Interviewer: What surface does the binder cover on this exosome protein from a Nitrososphaerales archaeon?

The target sequence is MNFSSIEITWLVHATENGDRIVKNLVELFLLSKDSIESYDLKGHFGNPILFHRARLTGDEADKFVYSLFSSLSDTNKKVLNLELSKYLDEHGALYIRIDKQSLCEGKVGMSEVDTIRIRLKPRSGLKPHKKLEYYRRLLS

The starting design, a 74-residue minibinder, is SKEEIREIKKEFKDKVREFAKKYKLSLAEAIKLAFANVKSEEELEKLLKKYGYPIDDFIVEVALDLGIDVKELQ

Computed backbone of the complex, before any changes:
Amino acid sequence: MNFSSIEITWLVHATENGDRIVKNLVELFLLSKDSIESYDLKGHFGNPILFHRARLTGDEADKFVYSLFSSLSDTNKKVLNLELSKYLDEHGALYIRIDKQSLCEGKVGMSEVDTIRIRLKPRSGLKPHKKLEYYRRLLS
Amino acid sequence: SKEEIREIKKEFKDKVREFAKKYKLSLAEAIKLAFANVKSEEELEKLLKKYGYPIDDFIVEVALDLGIDVKELQ
């Protein structure tokens, strides 16, 4: 297991169907509903928003990673591979952003806006080049 | 473009870190300060609207990238 944790976050605005997002996260990515924490927040203009977070470890993280990478198109994997450094933070965590509206329709696509934000945190002790090697194997 | 969106985020995160250091603020307080200037807020909102980026999604994502508990922004 090369990831210490997987963190999945998304917002639900008052006009959105949050249940559809959860349904498709469960069905397509095998996310456990029990892993989802939800918080009622006030947005910038005082508007209601619902913030969701799931943090996976162990076997649940492994299943999610497998399902996620199996769901990505060959084109999405190629883009991630070619531009890999742009999807990493300074600690070598990998970020994948799934288009939320596509997911509501049962489709998997990548986006930079209005996304399910997935942070894949590598296990401690991995050298930077080993992290890159592993990511490229997942994307091949 | 994806690169413009990434640059907008990077510039804002850099500004927040700069404010936190300069004024000895928490990162959450520094985010609030970065939005306190009405002209800067209007410019950011206009730019985000150009890319269809909801401001709440932007604020939350910046907070998460900076390691802030999102509830601290309340």
């Amino acid at each position: 297991m090369n990831f210490s944790s997987i963190e999945i976050t998304w917002l639900v605005h008052a006009t959105e169907n949050g249940d559809r997002i959860v349904k498709n996260l469960v069905e397509l990515f095998l996310l456990s509903k029990d892993s989802i924490e939800s918080y009622d927040l006030k947005g910038h203009f005082g508007n209601p928003i619902l913030f969701h977070r799931a943090r996976l470890t162990g076997d649940e993280a492994d299943k999610f990673v497998y399902s996620l990478f199996s769901s990505l198109s060959d084109t999405n994997k190629k883009v991630l591979n070619l531009e890999l450094s742009k999807y990493l933070d300074e600690h070598g965590a990998l970020y994948i952003r799934i288009d939320k509206q596509s997911l509501c329709e049962g489709k998997v696509g990548m986006s930079e806006v209005d996304t399910i934000r997935i942070r894949l945190k590598p296990r401690s002790g991995l050298k930077p080049h080993k992290k890159l090697e592993y990511y490229r194997r997942l994307l091949s | 473009s994806k690169e413009e969106i990434r640059e907008i985020k990077k510039e804002f995160k850099d500004k927040v870190r700069e404010f936190a250091k300069k004024y000895k603020l928490s990162l959450a307080e520094a985010i609030k300060l970065a939005f306190a200037n009405v002209k800067s807020e209007e410019e950011l909102e206009k730019l985000l609207k150009k890319y269809g980026y909801p401001i709440d999604d932007f604020i939350v994502e910046v907070a998460l990238d900076l390691g802030i508990d999102v509830k601290e922004l309340q």

Designer: It covers a face of strands bearing the target's L11, H13, F51 and R117, with loops around H44 and E112 and a helical edge at K86 and Y87. The binder's fourth helix lies across the strands. All structures and effects on binding here are computational judgments from a predicted interface, not measurements.

Interviewer: Could changing the binder's V to A at position 70 weaken the interaction?

Designer: Yes, it likely weakens it. This loop residue rests against the target's F51. Alanine still reaches the ring, but presumably covers less of it.

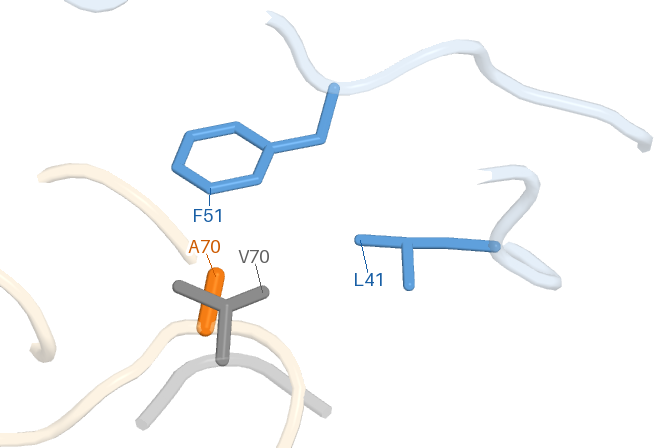
V to A at position 70 near the target's L41 and F51, with the old side chain gray, the new one orange and target residues blue. Each close-up shows one of several predicted models, with close polar atoms joined by dashes; some don't hold up in repeat predictions, and the text doesn't count them.

Interviewer: What is your best estimate for D to N at position 57?

Designer: It strengthens binding, by this estimate. In the fourth helix, aspartate touches the target's L11 and hydrogen-bonds to H13, but sits near the negative D114. Asparagine keeps those contacts and hydrogen-bonds to D114, apparently turning repulsion into attraction. This mutant becomes the parent, the design that edits build on and are compared with.

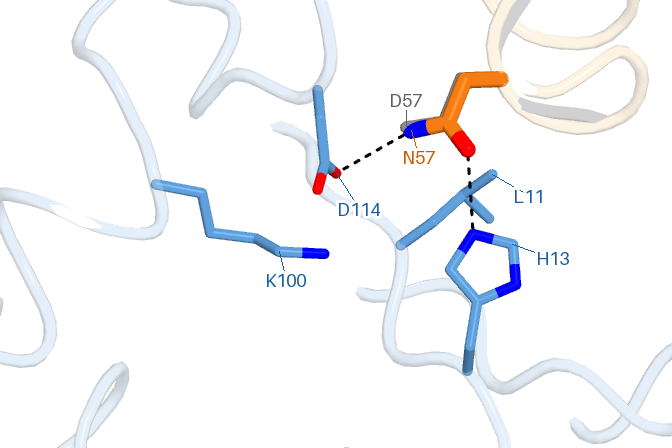
D to N at position 57, with the target's L11, H13 and D114.

Interviewer: Do I to V at position 55 and L to K at position 64 make the binder stick better?

Designer: No, predicted binding is far worse, and no reliable placement emerges. In the parent's fourth helix, I55 leans on the target's H44 and F45, and L64 on T9, F51 and R117. Valine shortens one hydrophobic contact, while lysine would bring positive charge near R117. Either could be responsible.

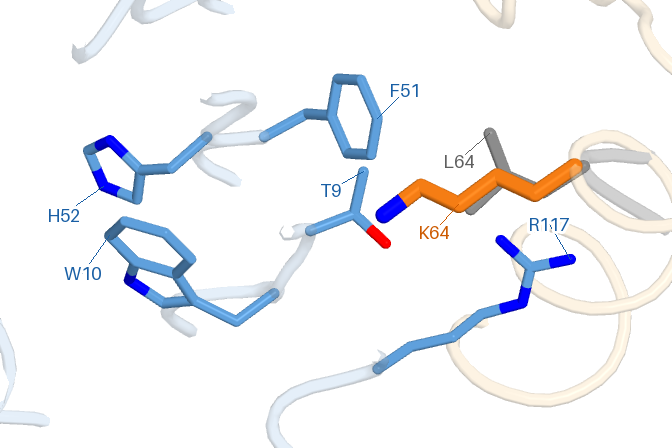
L to K at position 64, overlaid on the parent's pose near the target's T9, F51 and R117.

Interviewer: In the model, do F to L at position 35, Y to M at position 53 and K to R at position 71 tighten or loosen the complex?

Designer: They tighten the modelled complex, and all carry forward. Each keeps its target partner: H44 for position 35 in the second helix, V113 and Y39 for loop positions 53 and 71. The binder's E41, E45 and P54 also settle against the target's H44, F45 and H13, respectively. That suggests a closer fit, though no single edit can take the credit.

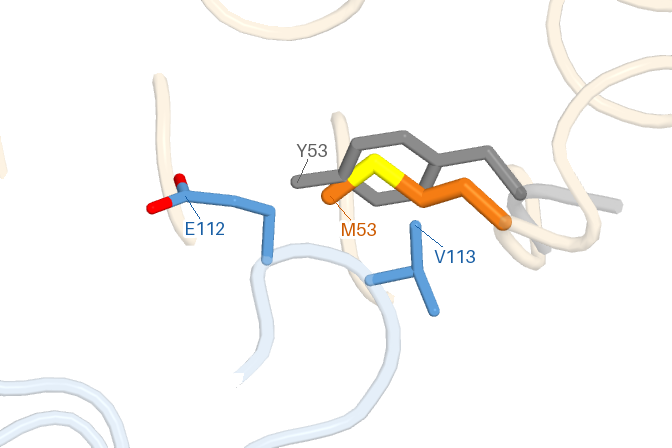
Y to M at position 53, beside the target's E112 and V113.

Interviewer: N to T at position 57, L to V at position 66 and V to P at position 70 would impair recognition. True?

Designer: Not true; predicted recognition stays about steady, so the parent stands. Threonine keeps the hydrogen bonds to the target's H13 and D114 but leaves L11. Position 66 has no consistent contact, and proline still meets F51. The binder's D69 gains a salt bridge to the target's R53, while the binder's R71 nears that same positive charge. Gains and losses may cancel.

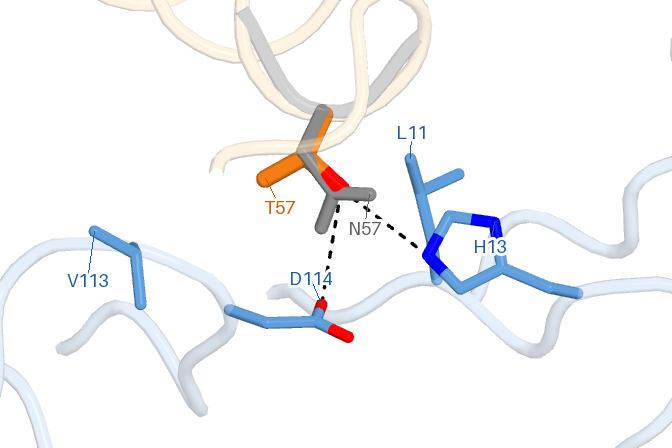
N to T at position 57, with the target's L11, H13 and D114.

Interviewer: With P to K at position 54, is the binder stronger or weaker?

Designer: Neither; it is predicted to be comparable, and the parent stays. Both side chains touch the target's H13 from this loop, so that contact seems not to require proline.

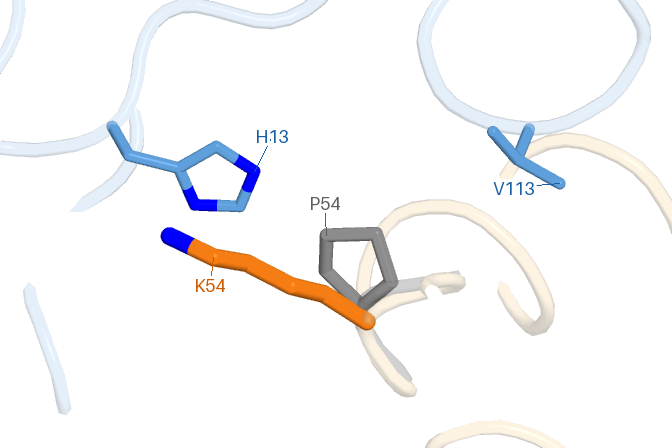
P to K at position 54, near the target's H13 and V113.

Interviewer: Could R to L at position 6 weaken the interaction?

Designer: Yes, it probably does. From the first helix, arginine hydrogen-bonds to the target's Y87 and forms a salt bridge with E112. Leucine can do neither and only grazes E112. The binder's E3 also loses its salt bridge to the target's K86.

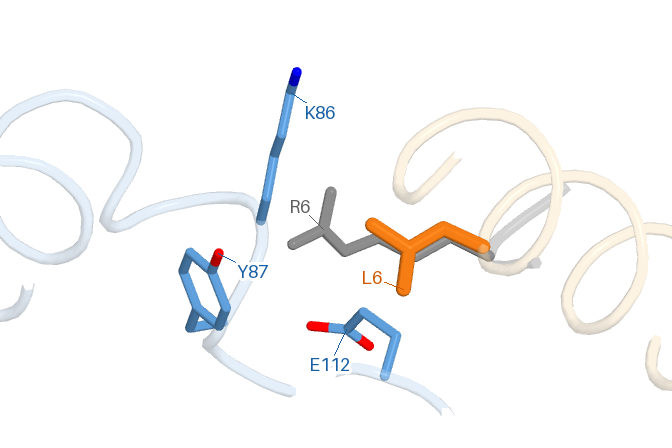
R to L at position 6, with the target's K86, Y87 and E112.

Interviewer: What do you estimate for R to L at position 6 together with V to A at position 60?

Designer: Binding weakens greatly, by this estimate. The binder shifts, and L6 lies against the target's E112 and V113. In the fourth helix, valine spans the target's L11 and F51, whereas alanine reaches only L11. Since the leucine alone costs less, losing this central hydrophobic contact probably adds to the damage.

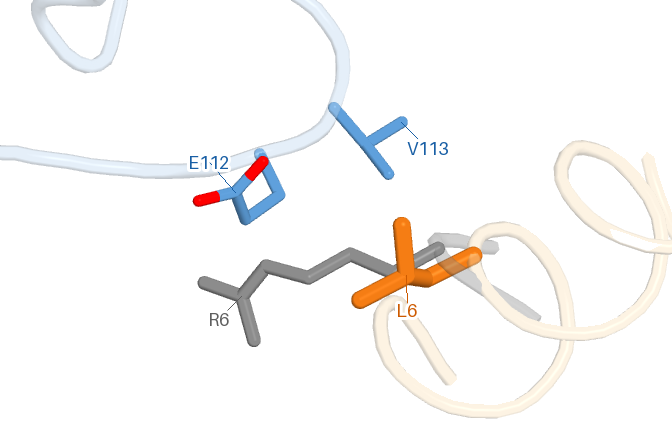
R to L at position 6 near the target's E112 and V113, with the parent overlaid on the new pose.

Interviewer: Do I to L at position 5 and K's replacement, R, changed to H at position 71 help it stick?

Designer: No, they are predicted to make binding worse. Isoleucine in the first helix sits against the target's V113, while the differently branched leucine only brushes E112 and V113. Histidine keeps arginine's contact with Y39. The visible loss is at position 5, but neither edit is isolated.

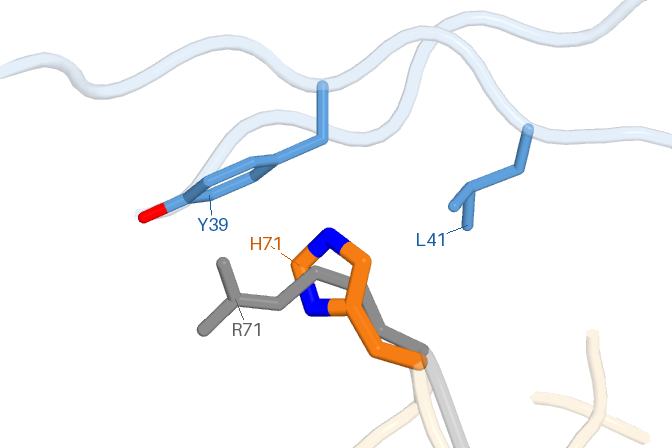
R to H at position 71, beside the target's Y39 and L41.

Interviewer: Do E to Y at position 41 and E to D at position 45 tighten or loosen the modelled complex?

Designer: They loosen it in the model. Both lie in the third helix. Tyrosine touches the target's H44 and F45 but gives up glutamate's hydrogen bond to H44, and the shorter aspartate no longer holds F45. The binder's L35 and I55 also lose H44, so the bulky ring may disturb its neighbours.

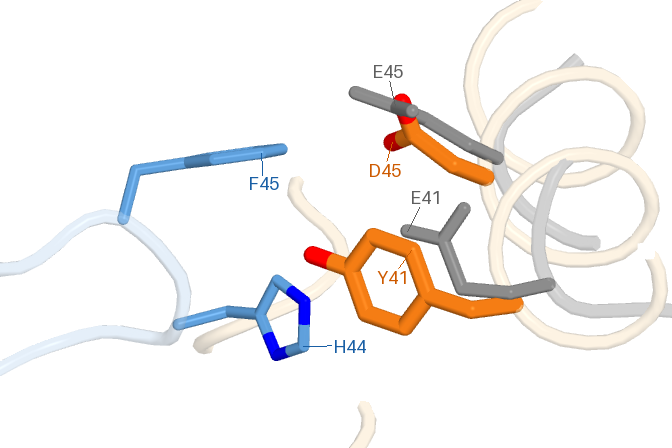
E to Y at position 41 and E to D at position 45, with the target's H44 and F45.

Interviewer: Y to E at position 23 and V to P at position 70 would impair recognition. True?

Designer: Not true; predicted recognition improves, and this mutant becomes the parent. Position 23, in the first helix, has no consistent target contact before or after. Proline keeps the contact with F51, the binder's D69 again pairs with the target's R53, and the binder's R71 reaches L41. Proline may set the loop's shape, but its earlier mutant was no better, so the credit is uncertain.

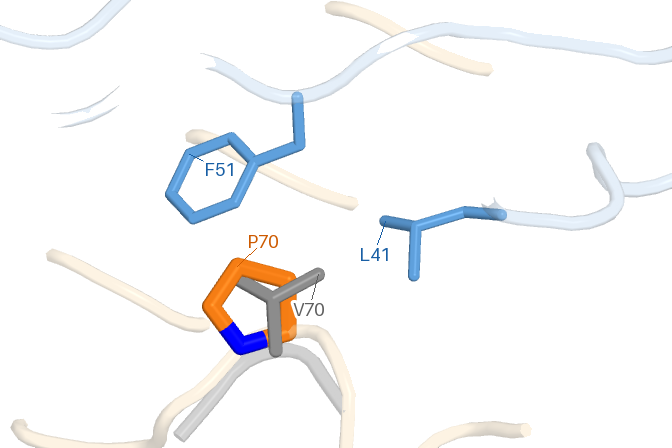
V to P at position 70, beside the target's L41 and F51.

Interviewer: With D to Y at position 56, L to Y at position 64 and D to T at position 65, is it stronger or weaker?

Designer: Much weaker, by prediction, with no dependable binding arrangement. The parent's D56 nestles against the target's G43 and I49, hydrogen-bonding to N47 and the backbone of H44. L64 covers F51, and D65 forms a salt bridge with R117. Tyrosines may crowd this helix face, and threonine lacks the charge for that bridge.

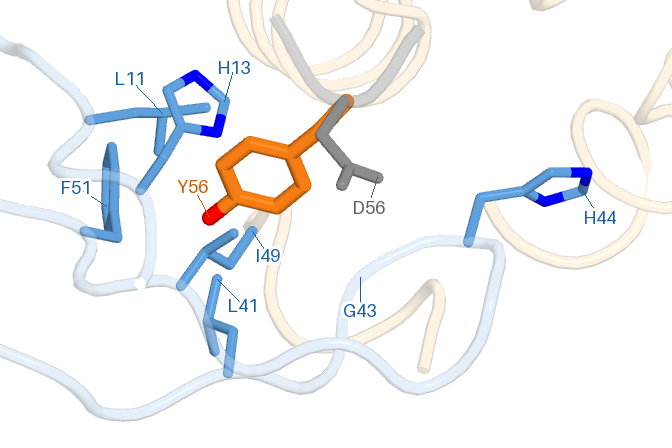
D to Y at position 56, overlaid on the parent's pose near the target's G43, H44 and I49.

Interviewer: Could K to D at position 9, N to M at position 57 and Q to E at position 74 weaken the interaction?

Designer: Yes, likely by a lot; the model cannot settle on a placement. Aspartate should relieve K9's repulsion with the target's R97, but methionine cannot replace asparagine's hydrogen bonds to H13 and D114. The terminal Q74 normally touches the target's L41 and bonds to the backbone of K42. Position 57 is a plausible culprit, though unproven.

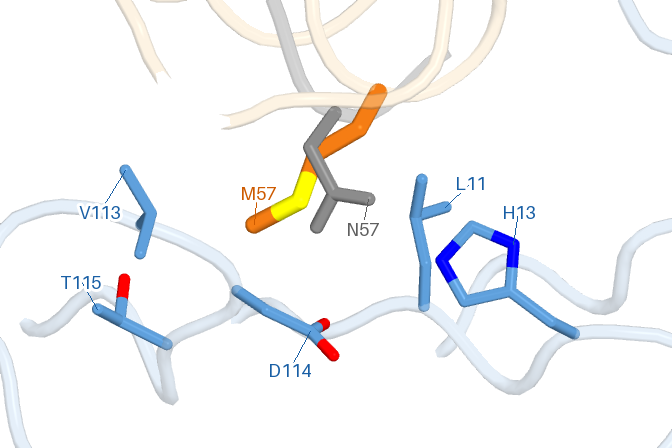
N to M at position 57, overlaid on the parent's pose near the target's L11, H13 and D114.

Interviewer: What is your estimate for E to D at position 3, L to A at position 64 and D to N at position 65?

Designer: They weaken binding, by this estimate. D3 keeps the salt bridge to the target's K86. Alanine, however, abandons T9 and F51 and scarcely reaches R117, while asparagine reduces the salt bridge with R117 to a hydrogen bond. Those losses seem to outweigh new bonds from the binder's K9 to the target's E112.

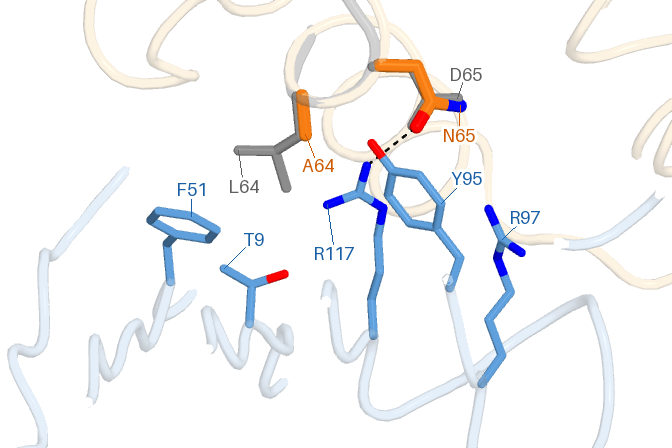
L to A at position 64 and D to N at position 65, with the target's T9, F51 and R117.

Interviewer: Do I to V at position 55 and P to D at position 70 make it stick better?

Designer: No, predicted binding is far worse, and the binder moves. Valine keeps the target's F45 but loses H44. Aspartate stays against F51 and even gains a salt bridge with R53, yet the binder's E3 loses K86. Both mutants carrying V55 fare very poorly, which casts suspicion on it without isolating it.

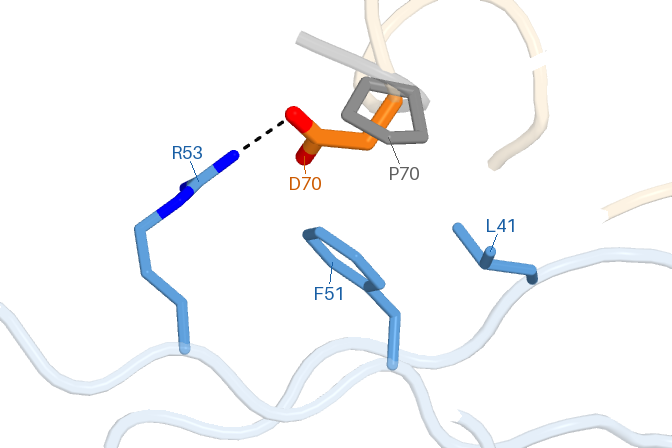
P to D at position 70, with the target's L41, F51 and R53.

Interviewer: Do L to F at position 35 and N to D at position 57 tighten or loosen the complex?

Designer: They loosen the modelled complex. Both restore starting residues. Phenylalanine makes only glancing contact with the target's H44, and aspartate again faces D114 with a like charge instead of a hydrogen bond, consistent with the earlier gain from asparagine.

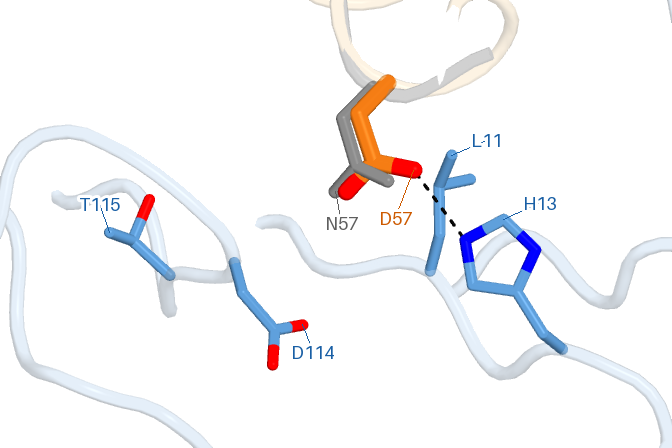
N to D at position 57, near the target's L11, H13 and D114.

Interviewer: K to E at position 9 and E to K at position 41 would impair recognition. True?

Designer: Not true; predicted recognition is roughly unchanged, and the parent stays. E9 removes a repulsion but hardly reaches the target's R97. K41 still lies against H44, without the hydrogen bond. The binder's R6 trades its bond to Y87 for one to the backbone of E112. These effects may balance.

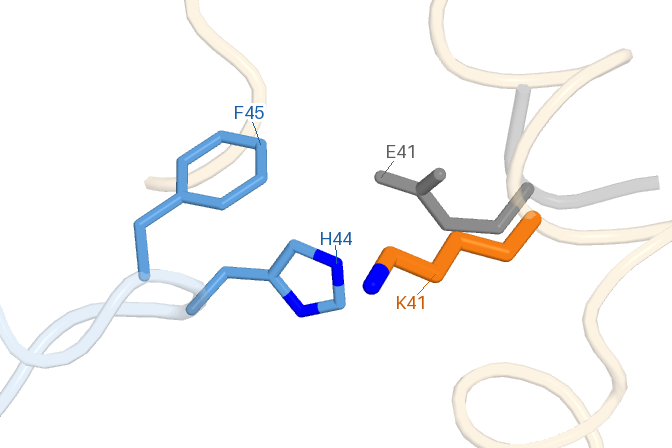
E to K at position 41, beside the target's H44 and F45.

Interviewer: With E to I at position 41 and D to V at position 69, is it stronger or weaker?

Designer: Far weaker in the prediction, with no trustworthy docked position. Isoleucine cannot hydrogen-bond to the target's H44, and valine cannot pair with R53. Yet the lysine mutant manages without that hydrogen bond, and earlier parents lack that salt bridge, so these contacts do not fully explain the collapse.

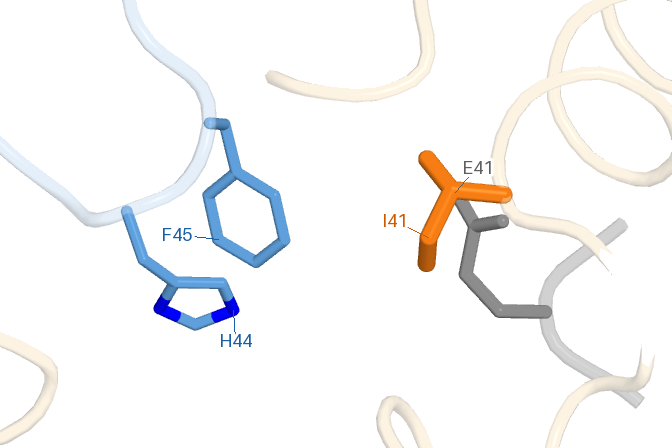
E to I at position 41, with the target's H44 and F45.

Interviewer: Which design comes out best overall?

Designer: The one carrying E23, L35, M53, N57, P70 and R71, predicted to bind far better than the start.

Its sequence is SKEEIREIKKEFKDKVREFAKKEKLSLAEAIKLALANVKSEEELEKLLKKYGMPIDNFIVEVALDLGIDPRELQ

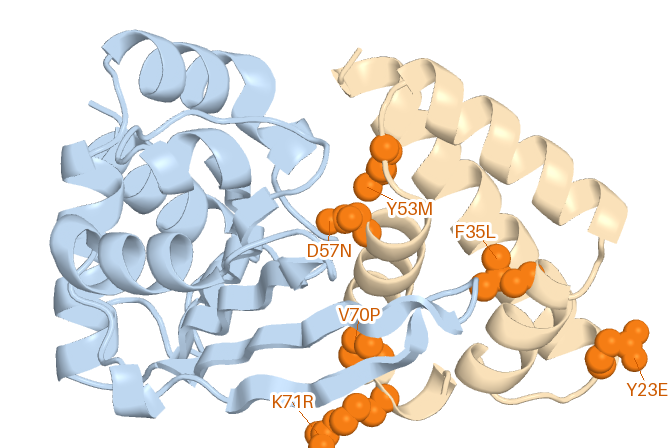
The final complex, with the target pale blue, the binder pale orange and side chains that differ from the start as orange spheres.

Interviewer: What does this target want from a binder?

Designer: The predictions favor a fourth helix with well-fitted hydrophobic side chains: I55 at the target's H44 and F45, V60 across L11 and F51, and L64 beside F51. Among them, they favor D56 for its hydrogen bonds, D65 opposite R117, and a neutral polar residue at position 57, such as asparagine, bridging H13 and D114. At the edges, they favor R6 reaching Y87 and E112, and proline or valine at position 70 against F51.

They disfavor negative charge facing D114, leucine at position 6, and alanine at 60 or 70. Shrinking I55, replacing L64 or D56, and putting hydrophobic residues at 41 also look risky, though that evidence comes only from combined edits.